Target, a HutD-family protein from Kutzneria: MRAGEHRSVPWRNGGGRTREIAVRGAGTDFDWRLSLAEVERDGPFSVFEGHERIITVVRGAGMELTVDGQRHVVRPHEPFRFAGGSRTGCRLLAGPVVNLNVMSRDGAAVSVGVPAELGGGTVAVVVLDGEVSVGGERLGPFDVALLSEEPGTRVVAVSPNPVVAVVRLPSPPAA
Binder, the starting nanobody: DVQLVESGGGLVQPGGSLRLSCAASESNFRRITMAWYRQGPGEQRELVAVIERNGYPSYADSVKGRFTISRDNAKNMVYLLMSNLRPEDTAVYYCNRLFHDPWGQGTQVTVSS

The predicted pose of the binder on its target:
Amino acid sequence: MRAGEHRSVPWRNGGGRTREIAVRGAGTDFDWRLSLAEVERDGPFSVFEGHERIITVVRGAGMELTVDGQRHVVRPHEPFRFAGGSRTGCRLLAGPVVNLNVMSRDGAAVSVGVPAELGGGTVAVVVLDGEVSVGGERLGPFDVALLSEEPGTRVVAVSPNPVVAVVRLPSPPAA
Amino acid sequence: DVQLVESGGGLVQPGGSLRLSCAASESNFRRITMAWYRQGPGEQRELVAVIERNGYPSYADSVKGRFTISRDNAKNMVYLLMSNLRPEDTAVYYCNRLFHDPWGQGTQVTVSS
């Protein structure tokens, strides 16, 4: 899925824009959701009761999140996990950021790093910098490969020193 | 180890301009997000501007539109062009990798007086 194929939705408070990349489920009862959010001003984040949220700053200098009164500095490329039902506010450290958001009912994992062979449970690969190939498809910044859990799929560097985010979900319960 | 040498500070009138330079002795400079910070009298060090390895810049609200960060990866240099300087910009300016220690000696910028 190419970066330009996502529908952009401005936030109600004018503080940013969200582009949904993928969702499983419907309405407020979704199983998981992947999005890129452009945060242009300080302010509150939406509440997602019953979901866990992982935020990764993928562009910009970072932000400070206050989660239920506790302050956390969220540095670029370091995934930060918190309860989606928490009251959350954002203070930008030095100008706007772009966040990769993963919300899930049953848990998720995000890792940021160099291209590698993908492990089980991988549902998405997001290109953060540079260019890679996934399953023969060339992808650039903010392009996403949505995967149906194909063991042995490899992310191959095409440009020097690319960076990717890998999103994994737990396996469904056995039988 | 990374050595950071800031330069280009000085005394300048309000409304004036300065260009700060940072020489970094780092073989991986091309892969590193670099930043300028400043520390005013009696204040904590604050982030002023950031430049990603691909040249994408970010700025604190207090300097946006007046300061320009840039980098030269061939020379391992980071620059901060400061325009329309104000007395509140008076500080010691430091460059560093974003969110890293240790610090260089910095370069003093004094606006007016």
């Amino acid at each position: 899925m190419r970066a330009g194929e996502h529908r952009s939705v401005p936030w109600r408070n004018g503080g940013g824009r969200t582009r949904e990349i993928a969702v499983r489920g419907a309405g407020t009862d979704f199983d998981w959701r992947l999005s890129l959010a452009e945060v242009e001003r300080d302010g509150p984040f939406s509440v997602f009761e019953g979901h866990e949220r992982i935020i990764t700053v993928v562009r910009g200098a970072g932000m400070e999140l206050t989660v239920d009164g506790q302050r956390h500095v969220v540095r670029p490329h370091e995934p930060f996990r918190f309860a989606g039902g928490s009251r959350t506010g954002c203070r930008l450290l030095a100008g706007p950021v772009v966040n990769l958001n993963v919300m899930s009912r049953d848990g998720a994992a995000v890792s940021v790093g160099v291209p590698a062979e993908l492990g089980g449970g991988t549902v998405a690969v997001v290109v953060l910098d540079g260019e890679v190939s996934v399953g023969g498809e060339r992808l650039g910044p903010f392009d996403v490969a949505l995967l149906s859990e194909e063991p042995g799929t490899r992310v191959v560097a095409v440009s020097p020193n690319p960076v990717v985010a890998v999103v994994r979900l737990p396996s469904p319960p056995a039988a | 180890d990374v050595q950071l040498v800031e330069s280009g500070g000085g005394l300048v009138q309000p409304g004036g301009s300065l260009r700060l330079s940072c020489a970094a002795s780092e073989s991986n400079f091309r892969r590193i997000t670099m930043a300028w910070y400043r520390q005013g009298p009696g204040e904590q060090r604050e982030l002023v501007a950031v430049i990603e390895r691909n040249g994408y810049p970010s700025y604190a609200d207090s300097v946006k539109g007046r300061f320009t960060i840039s980098r030269d990866n061939a020379k391992n240099m980071v620059y901060l062009l400061m325009s329309n300087l104000r007395p509140e910009d008076t500080a010691v300016y430091y460059c560093n990798r974003l969110f890293h220690d240790p610090w260089g000696q910095g370069t003093q910028v004094t606006v007016s007086s």

Residues are numbered sequentially along each chain as shown, so the nanobody positions don't follow an antibody numbering scheme. Poses and changes in binding alike come from a computational model that scores predicted interfaces; nothing here is measured.

The site on the target combines strand residues R59, V73, D129 and V163 with loop residues G60, A61, G62, R75, P76, L93, A94, G95, P160, N161 and P162. It offers three kinds of surface: an apolar patch around A61, P76 and L93, two positive side chains at R59 and R75, and a polar corner at D129 and N161.

The starting nanobody meets the polar corner with two arginines. R31 in CDR1 hydrogen-bonds to N161, and R53 in CDR2 forms a salt bridge with D129 and a hydrogen bond to the backbone of N161. Elsewhere in CDR2, V50 touches A61, E52 hydrogen-bonds to the backbone of G60, Y56 lies against R59, and Y59 pairs backbone to backbone with G95. In CDR3, L98 rests on A61 and P76, while F99 covers V73, R75, P76 and L93. Framework residue L47 touches L93 and A94. This nanobody is the first baseline.

Design 1: V50L + E52Q

Two neighbouring CDR2 positions change together, and predicted binding is far weaker. The baseline stays. In it, V50 sits on the target's A61 and E52 holds the backbone of G60. With L50 and Q52 the model settles on no reliable pose, so no new contacts can be read. Leucine is bulkier than valine and glutamine lacks glutamate's charge; either difference may contribute, and the pair does not separate them.

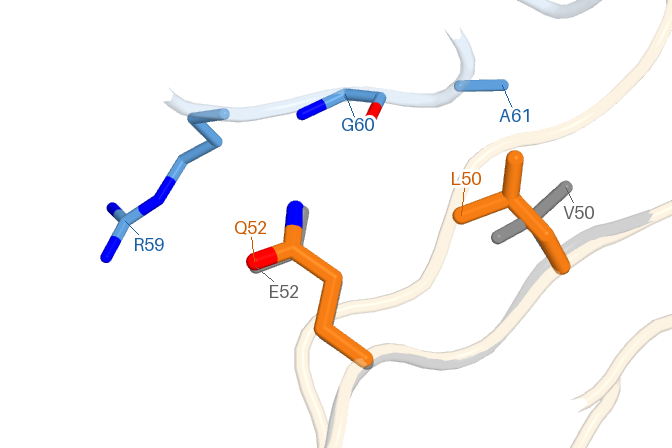
Close-up of V50L and E52Q laid onto the earlier design's pose, with the old side chains in gray, the new ones in orange and the target's R59, G60 and A61 in blue. In every panel, a dashed line is a polar contact in that particular model; the text goes by what most predictions agree on, which may be fewer bonds.

Design 2: R53F + F99V

This pair, one change in CDR2 and one in CDR3, is predicted to be strongly deleterious, and the baseline is kept. R53 had bridged to D129 and bonded to the backbone of N161; F99 had covered V73, R75, P76 and L93. The variant yields no trustworthy pose. Phenylalanine cannot pair with the acid at D129, and valine offers less surface than phenylalanine at position 99, so both changes plausibly cost something.

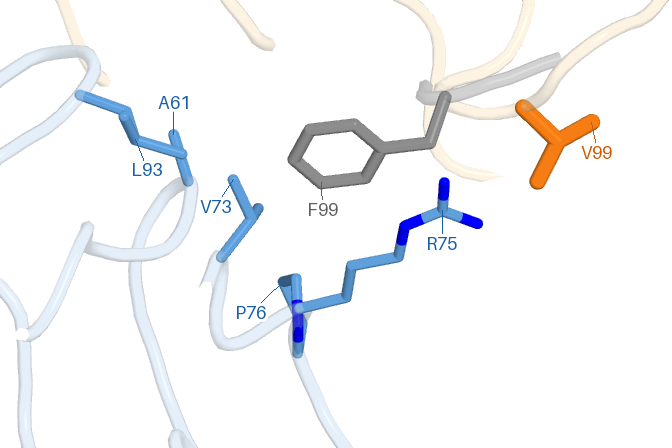
Close-up of F99V laid onto the earlier design's pose, with the target's A61, V73, R75, P76 and L93.

Design 3: F99Y

A single change in CDR3 swaps one aromatic ring for another that carries a hydroxyl. The modelled interface improves, and this design becomes the baseline. Y99 still lies against the target's R75, P76 and L93, though its contact with V73 drops out, and its side chain now hydrogen-bonds to the backbone of A61. The likely reason is that tyrosine keeps the ring for the apolar patch while adding a polar group that finds a partner.

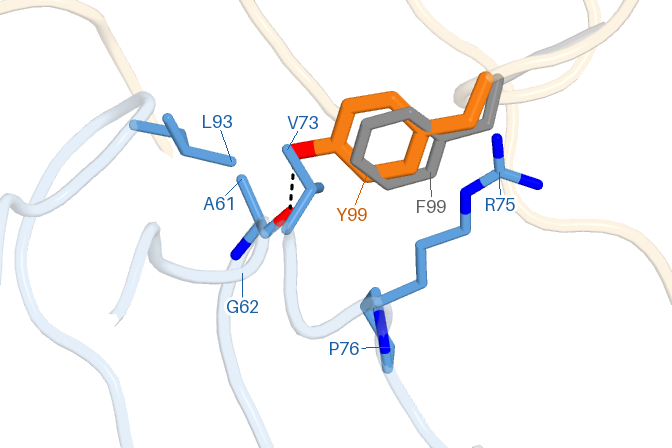
Close-up of F99Y, with the target's A61, G62, V73, R75, P76 and L93.

Design 4: Y59L + Y99L

Two tyrosines become leucines, one in CDR2 and one in CDR3, and the design is predicted to bind much more weakly. The baseline is unchanged. Y59 had paired through its backbone with G95, and Y99 had combined its bond to A61 with contacts to R75, P76 and L93. No dependable pose emerges for the variant. Leucine is apolar but has neither ring nor hydroxyl, which probably hurts at position 99; the share belonging to position 59 is unknown.

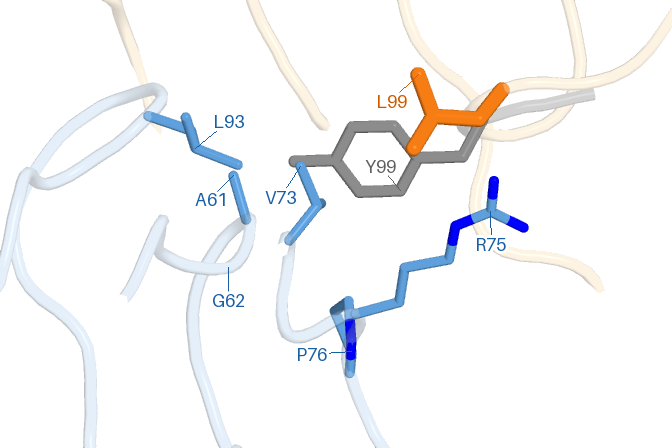
Close-up of Y99L laid onto the earlier design's pose, with the target's A61, G62, V73, R75, P76 and L93.

Design 5: R53G + Y99F

With glycine in CDR2 and phenylalanine back in CDR3, predicted binding falls sharply, and the baseline holds. R53 had engaged D129 and the backbone of N161; Y99 had bonded to the backbone of A61. The model cannot place the variant with confidence. F99 did have a modelled pose in the starting nanobody, alongside R53, so losing the arginine's charge and reach probably matters here, though the two changes are not tested apart.

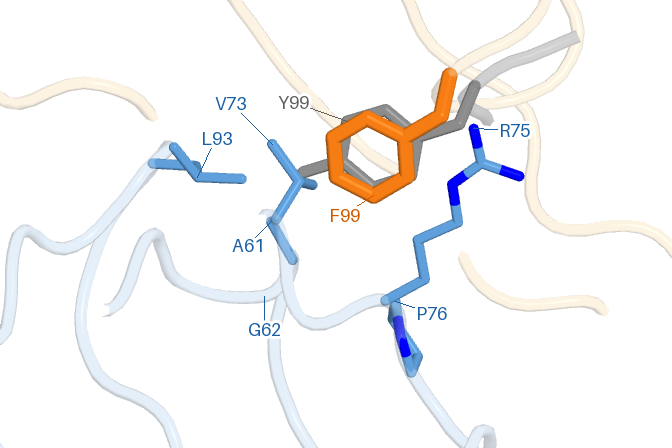
Close-up of Y99F, with the target's A61, G62, V73, R75, P76 and L93.

Design 6: R31V

One CDR1 arginine becomes valine. On its own the change is predicted to be severely deleterious, so the baseline remains. R31 had both touched the target's N161 and hydrogen-bonded to it, and with V31 the pose is no longer reliable. Valine has no polar group to offer the asparagine side chain, which may be why it fares so poorly in this setting.

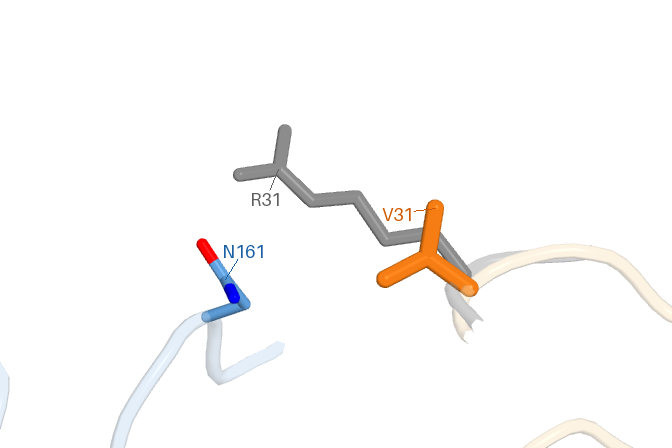
Close-up of R31V laid onto the earlier design's pose, with the target's N161.

Design 7: R53Q

Glutamine replaces the CDR2 arginine, with nothing else altered. Predicted binding is weaker, though the drop is not among the largest, and the baseline stands. Q53 keeps a hydrogen bond to D129 but loses the salt bridge and the bond to the backbone of N161. Nearby, the binder's E52 gains a salt bridge with R59, which evidently does not make up the difference. The inference is that D129 favors a positive charge over a merely polar group.

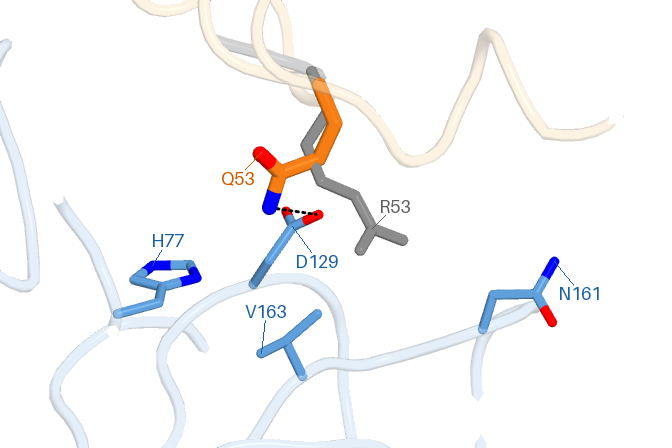
Close-up of R53Q, with the target's H77, D129, N161 and V163.

Design 8: R53L + Y56E

Both changes fall in CDR2, and together they make the modelled interface deteriorate badly. The baseline carries on. R53 had served D129 and N161, while Y56 had lain against R59. The variant has no pose worth reading. Leucine cannot replace the arginine's charge, which probably accounts for part of the loss; this pair alone cannot show what E56 does.

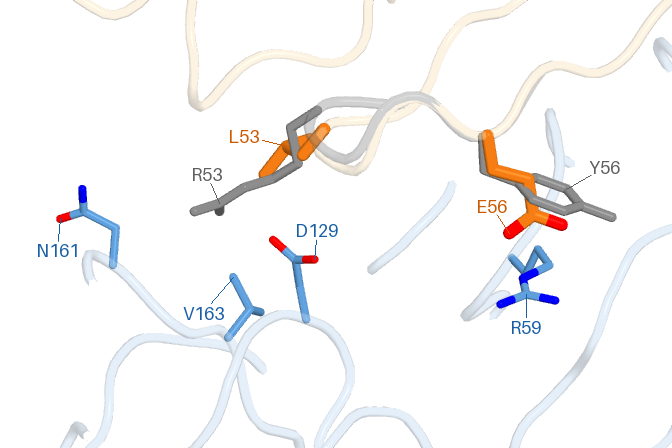
Close-up of R53L and Y56E laid onto the earlier design's pose, with the target's R59, D129, N161 and V163.

Design 9: L98R + Y99I

Adjacent CDR3 residues change, and the design is predicted to bind far more weakly than the baseline, which is retained. L98 had rested on P76, and Y99 had covered R75, P76 and L93 while bonding to the backbone of A61. No firm pose results. R98 puts a charge where an apolar side chain had met a proline, and I99 lacks the tyrosine's ring and hydroxyl. Either could be at fault.

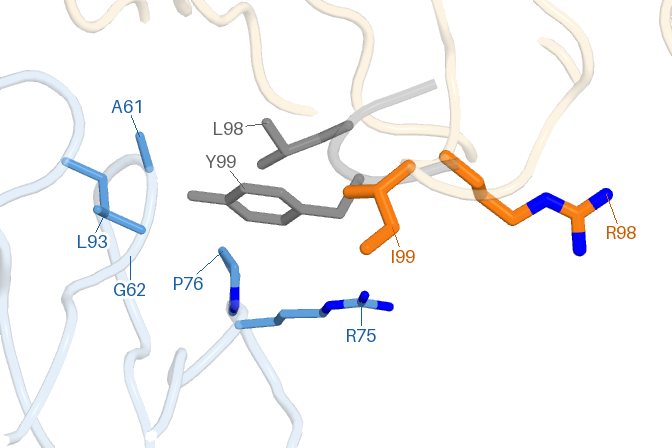
Close-up of L98R and Y99I laid onto the earlier design's pose, with the target's A61, G62, R75, P76 and L93.

Design 10: R53A + Y59F

Two more CDR2 positions are altered, and the pair is predicted to be deleterious, though not drastically so. The baseline stays. A53 makes no steady contact with the target, so the interactions with D129 and N161 vanish. F59 still pairs with G95, because that bond runs through the backbone on both sides. The loss therefore more likely traces to the missing arginine, although Y59F is not tested alone.

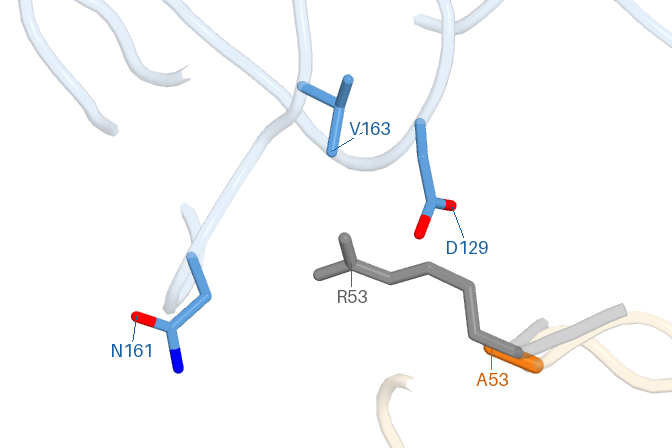
Close-up of R53A, with the target's D129, N161 and V163.

Design 11: L98P + Y99E

Proline and glutamate enter CDR3 side by side, and predicted binding is much weaker. The baseline is not replaced. The old residues had met P76 together, with Y99 also reaching A61, R75 and L93; the new pair gives no credible pose. Glutamate might be expected to suit R75, but it lacks the aromatic surface that covers P76 and L93. That may explain part of the loss, with proline's share unresolved.

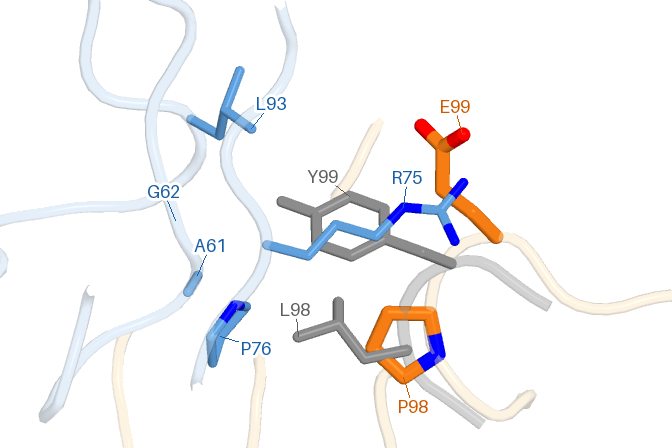
Close-up of L98P and Y99E laid onto the earlier design's pose, with the target's A61, G62, R75, P76 and L93.

Design 12: Y56E

The CDR2 tyrosine becomes glutamate, this time alone. The change is predicted to be strongly deleterious, and the baseline survives. Y56 had lain against the target's R59, and the variant loses any reliable pose. Opposite charges might have been expected to attract here, so the result suggests that the ring's broad contact with R59 is worth more than a nearby negative charge.

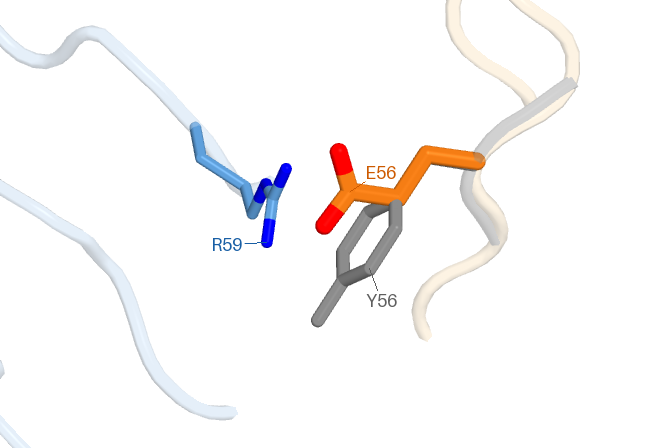
Close-up of Y56E laid onto the earlier design's pose, with the target's R59.

Design 13: R31L + Y59K

Leucine in CDR1 and lysine in CDR2 arrive together, and the design is predicted to bind far more weakly. The baseline is kept. L31 still touches N161 but without the hydrogen bond. K59 keeps the backbone pairing with G95 and adds one with A94. The lost polar contact at N161 may contribute, yet the surviving contacts do not fully explain so large a drop.

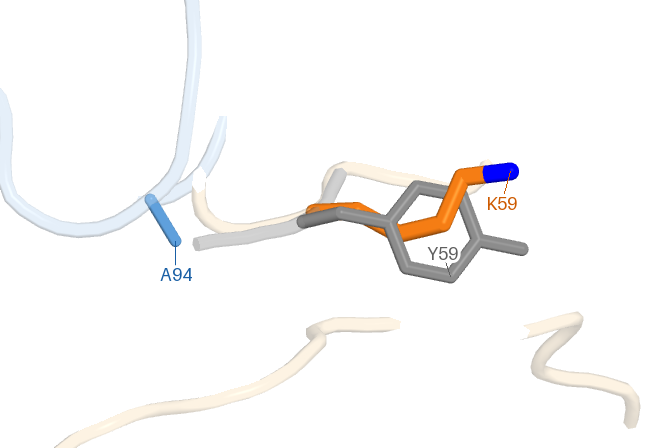
Close-up of Y59K, with the target's A94.

Design 14: R31V + V50A

Valine returns to CDR1, now joined by alanine in CDR2. Predicted binding is stronger, and this design becomes the baseline. The contacts do not readily say why: V31 touches N161 without the hydrogen bond, and A50 has only a slight contact with A61. The one gain is a backbone pairing between Y59 and the target's A94. Since R31V alone did very poorly on the same background, V50A evidently helps when V31 is present, perhaps because the smaller side chain eases the fit at A61.

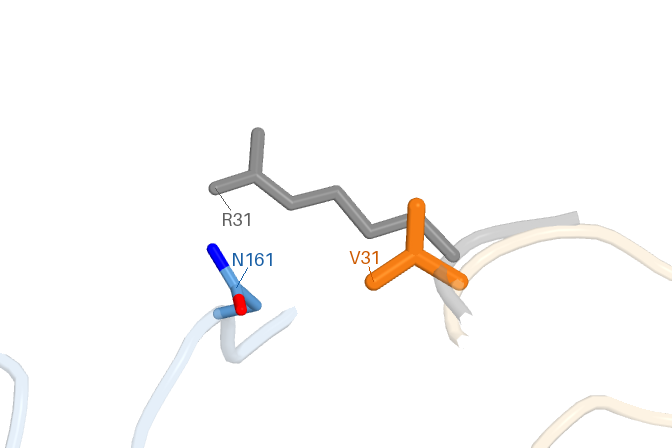
Close-up of R31V, with the target's N161.

Design 15: R30S + V31R

Two adjacent CDR1 residues change, one of them back to the starting arginine, with A50 and Y99 still in place. The modelled interface improves again, and this design becomes the baseline. R31 regains its hydrogen bond to N161, a plausible source of the gain. Position 30 has no steady contact with the target either as arginine or as serine, so the contacts give no reason to credit or dismiss R30S.

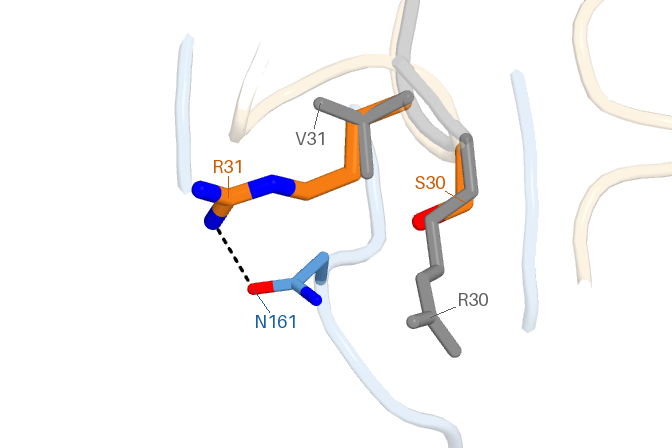
Close-up of R30S and V31R, with the target's N161.

The best design overall

Design 15 is the overall best, with predicted binding far stronger than that of the starting nanobody. It differs from the start by R30S, V50A and F99Y.

Final binder: DVQLVESGGGLVQPGGSLRLSCAASESNFSRITMAWYRQGPGEQRELVAAIERNGYPSYADSVKGRFTISRDNAKNMVYLLMSNLRPEDTAVYYCNRLYHDPWGQGTQVTVSS

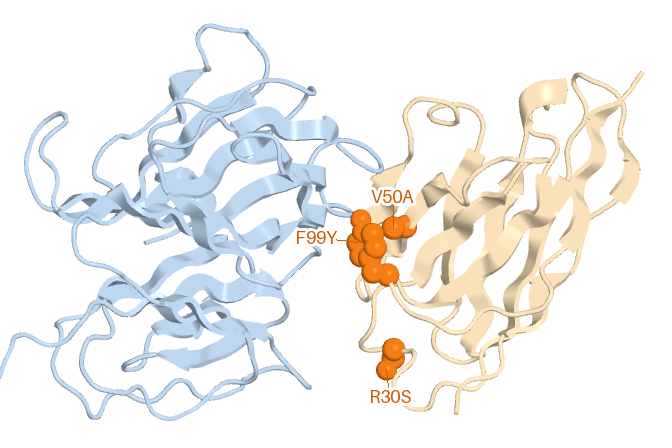
The whole final complex, with the target in pale blue, the binder in pale orange and the side chains that differ from the start as orange spheres.

What this target wants from a binder

The predictions favor a binder that matches each part of the site with its own chemistry. At position 53, facing D129 and the backbone of N161, they favor arginine. Glutamine alone weakens predicted binding, and every design with phenylalanine, glycine, leucine or alanine there also does worse, though always alongside a second change.

At position 99, over the patch formed by A61, R75, P76 and L93, tyrosine is favored: an aromatic ring with a hydroxyl that can reach the backbone of A61. Phenylalanine is the weaker choice in the direct comparison. Valine, leucine, isoleucine and glutamate all appear in poor designs, but only in pairs. Next to it, L98 supplies apolar contact with A61 and P76; arginine and proline there are unpromising but never isolated.

Position 56 calls for an aromatic side chain against R59, and glutamate is best avoided despite its opposite charge. At position 52, glutamate bonds to the backbone of G60 and, in the final model, also bridges to R59; glutamine was tried only together with V50L.

Position 50, near A61, appears to suit a small side chain, with alanine in both later improvements and leucine in a failed pair. Position 31 depends on its surroundings: arginine can hydrogen-bond to N161 and is present in the best design, while valine does badly alone but is tolerated beside A50. Position 59 contributes through its backbone, so its side-chain preference stays open, as does the role of serine at position 30.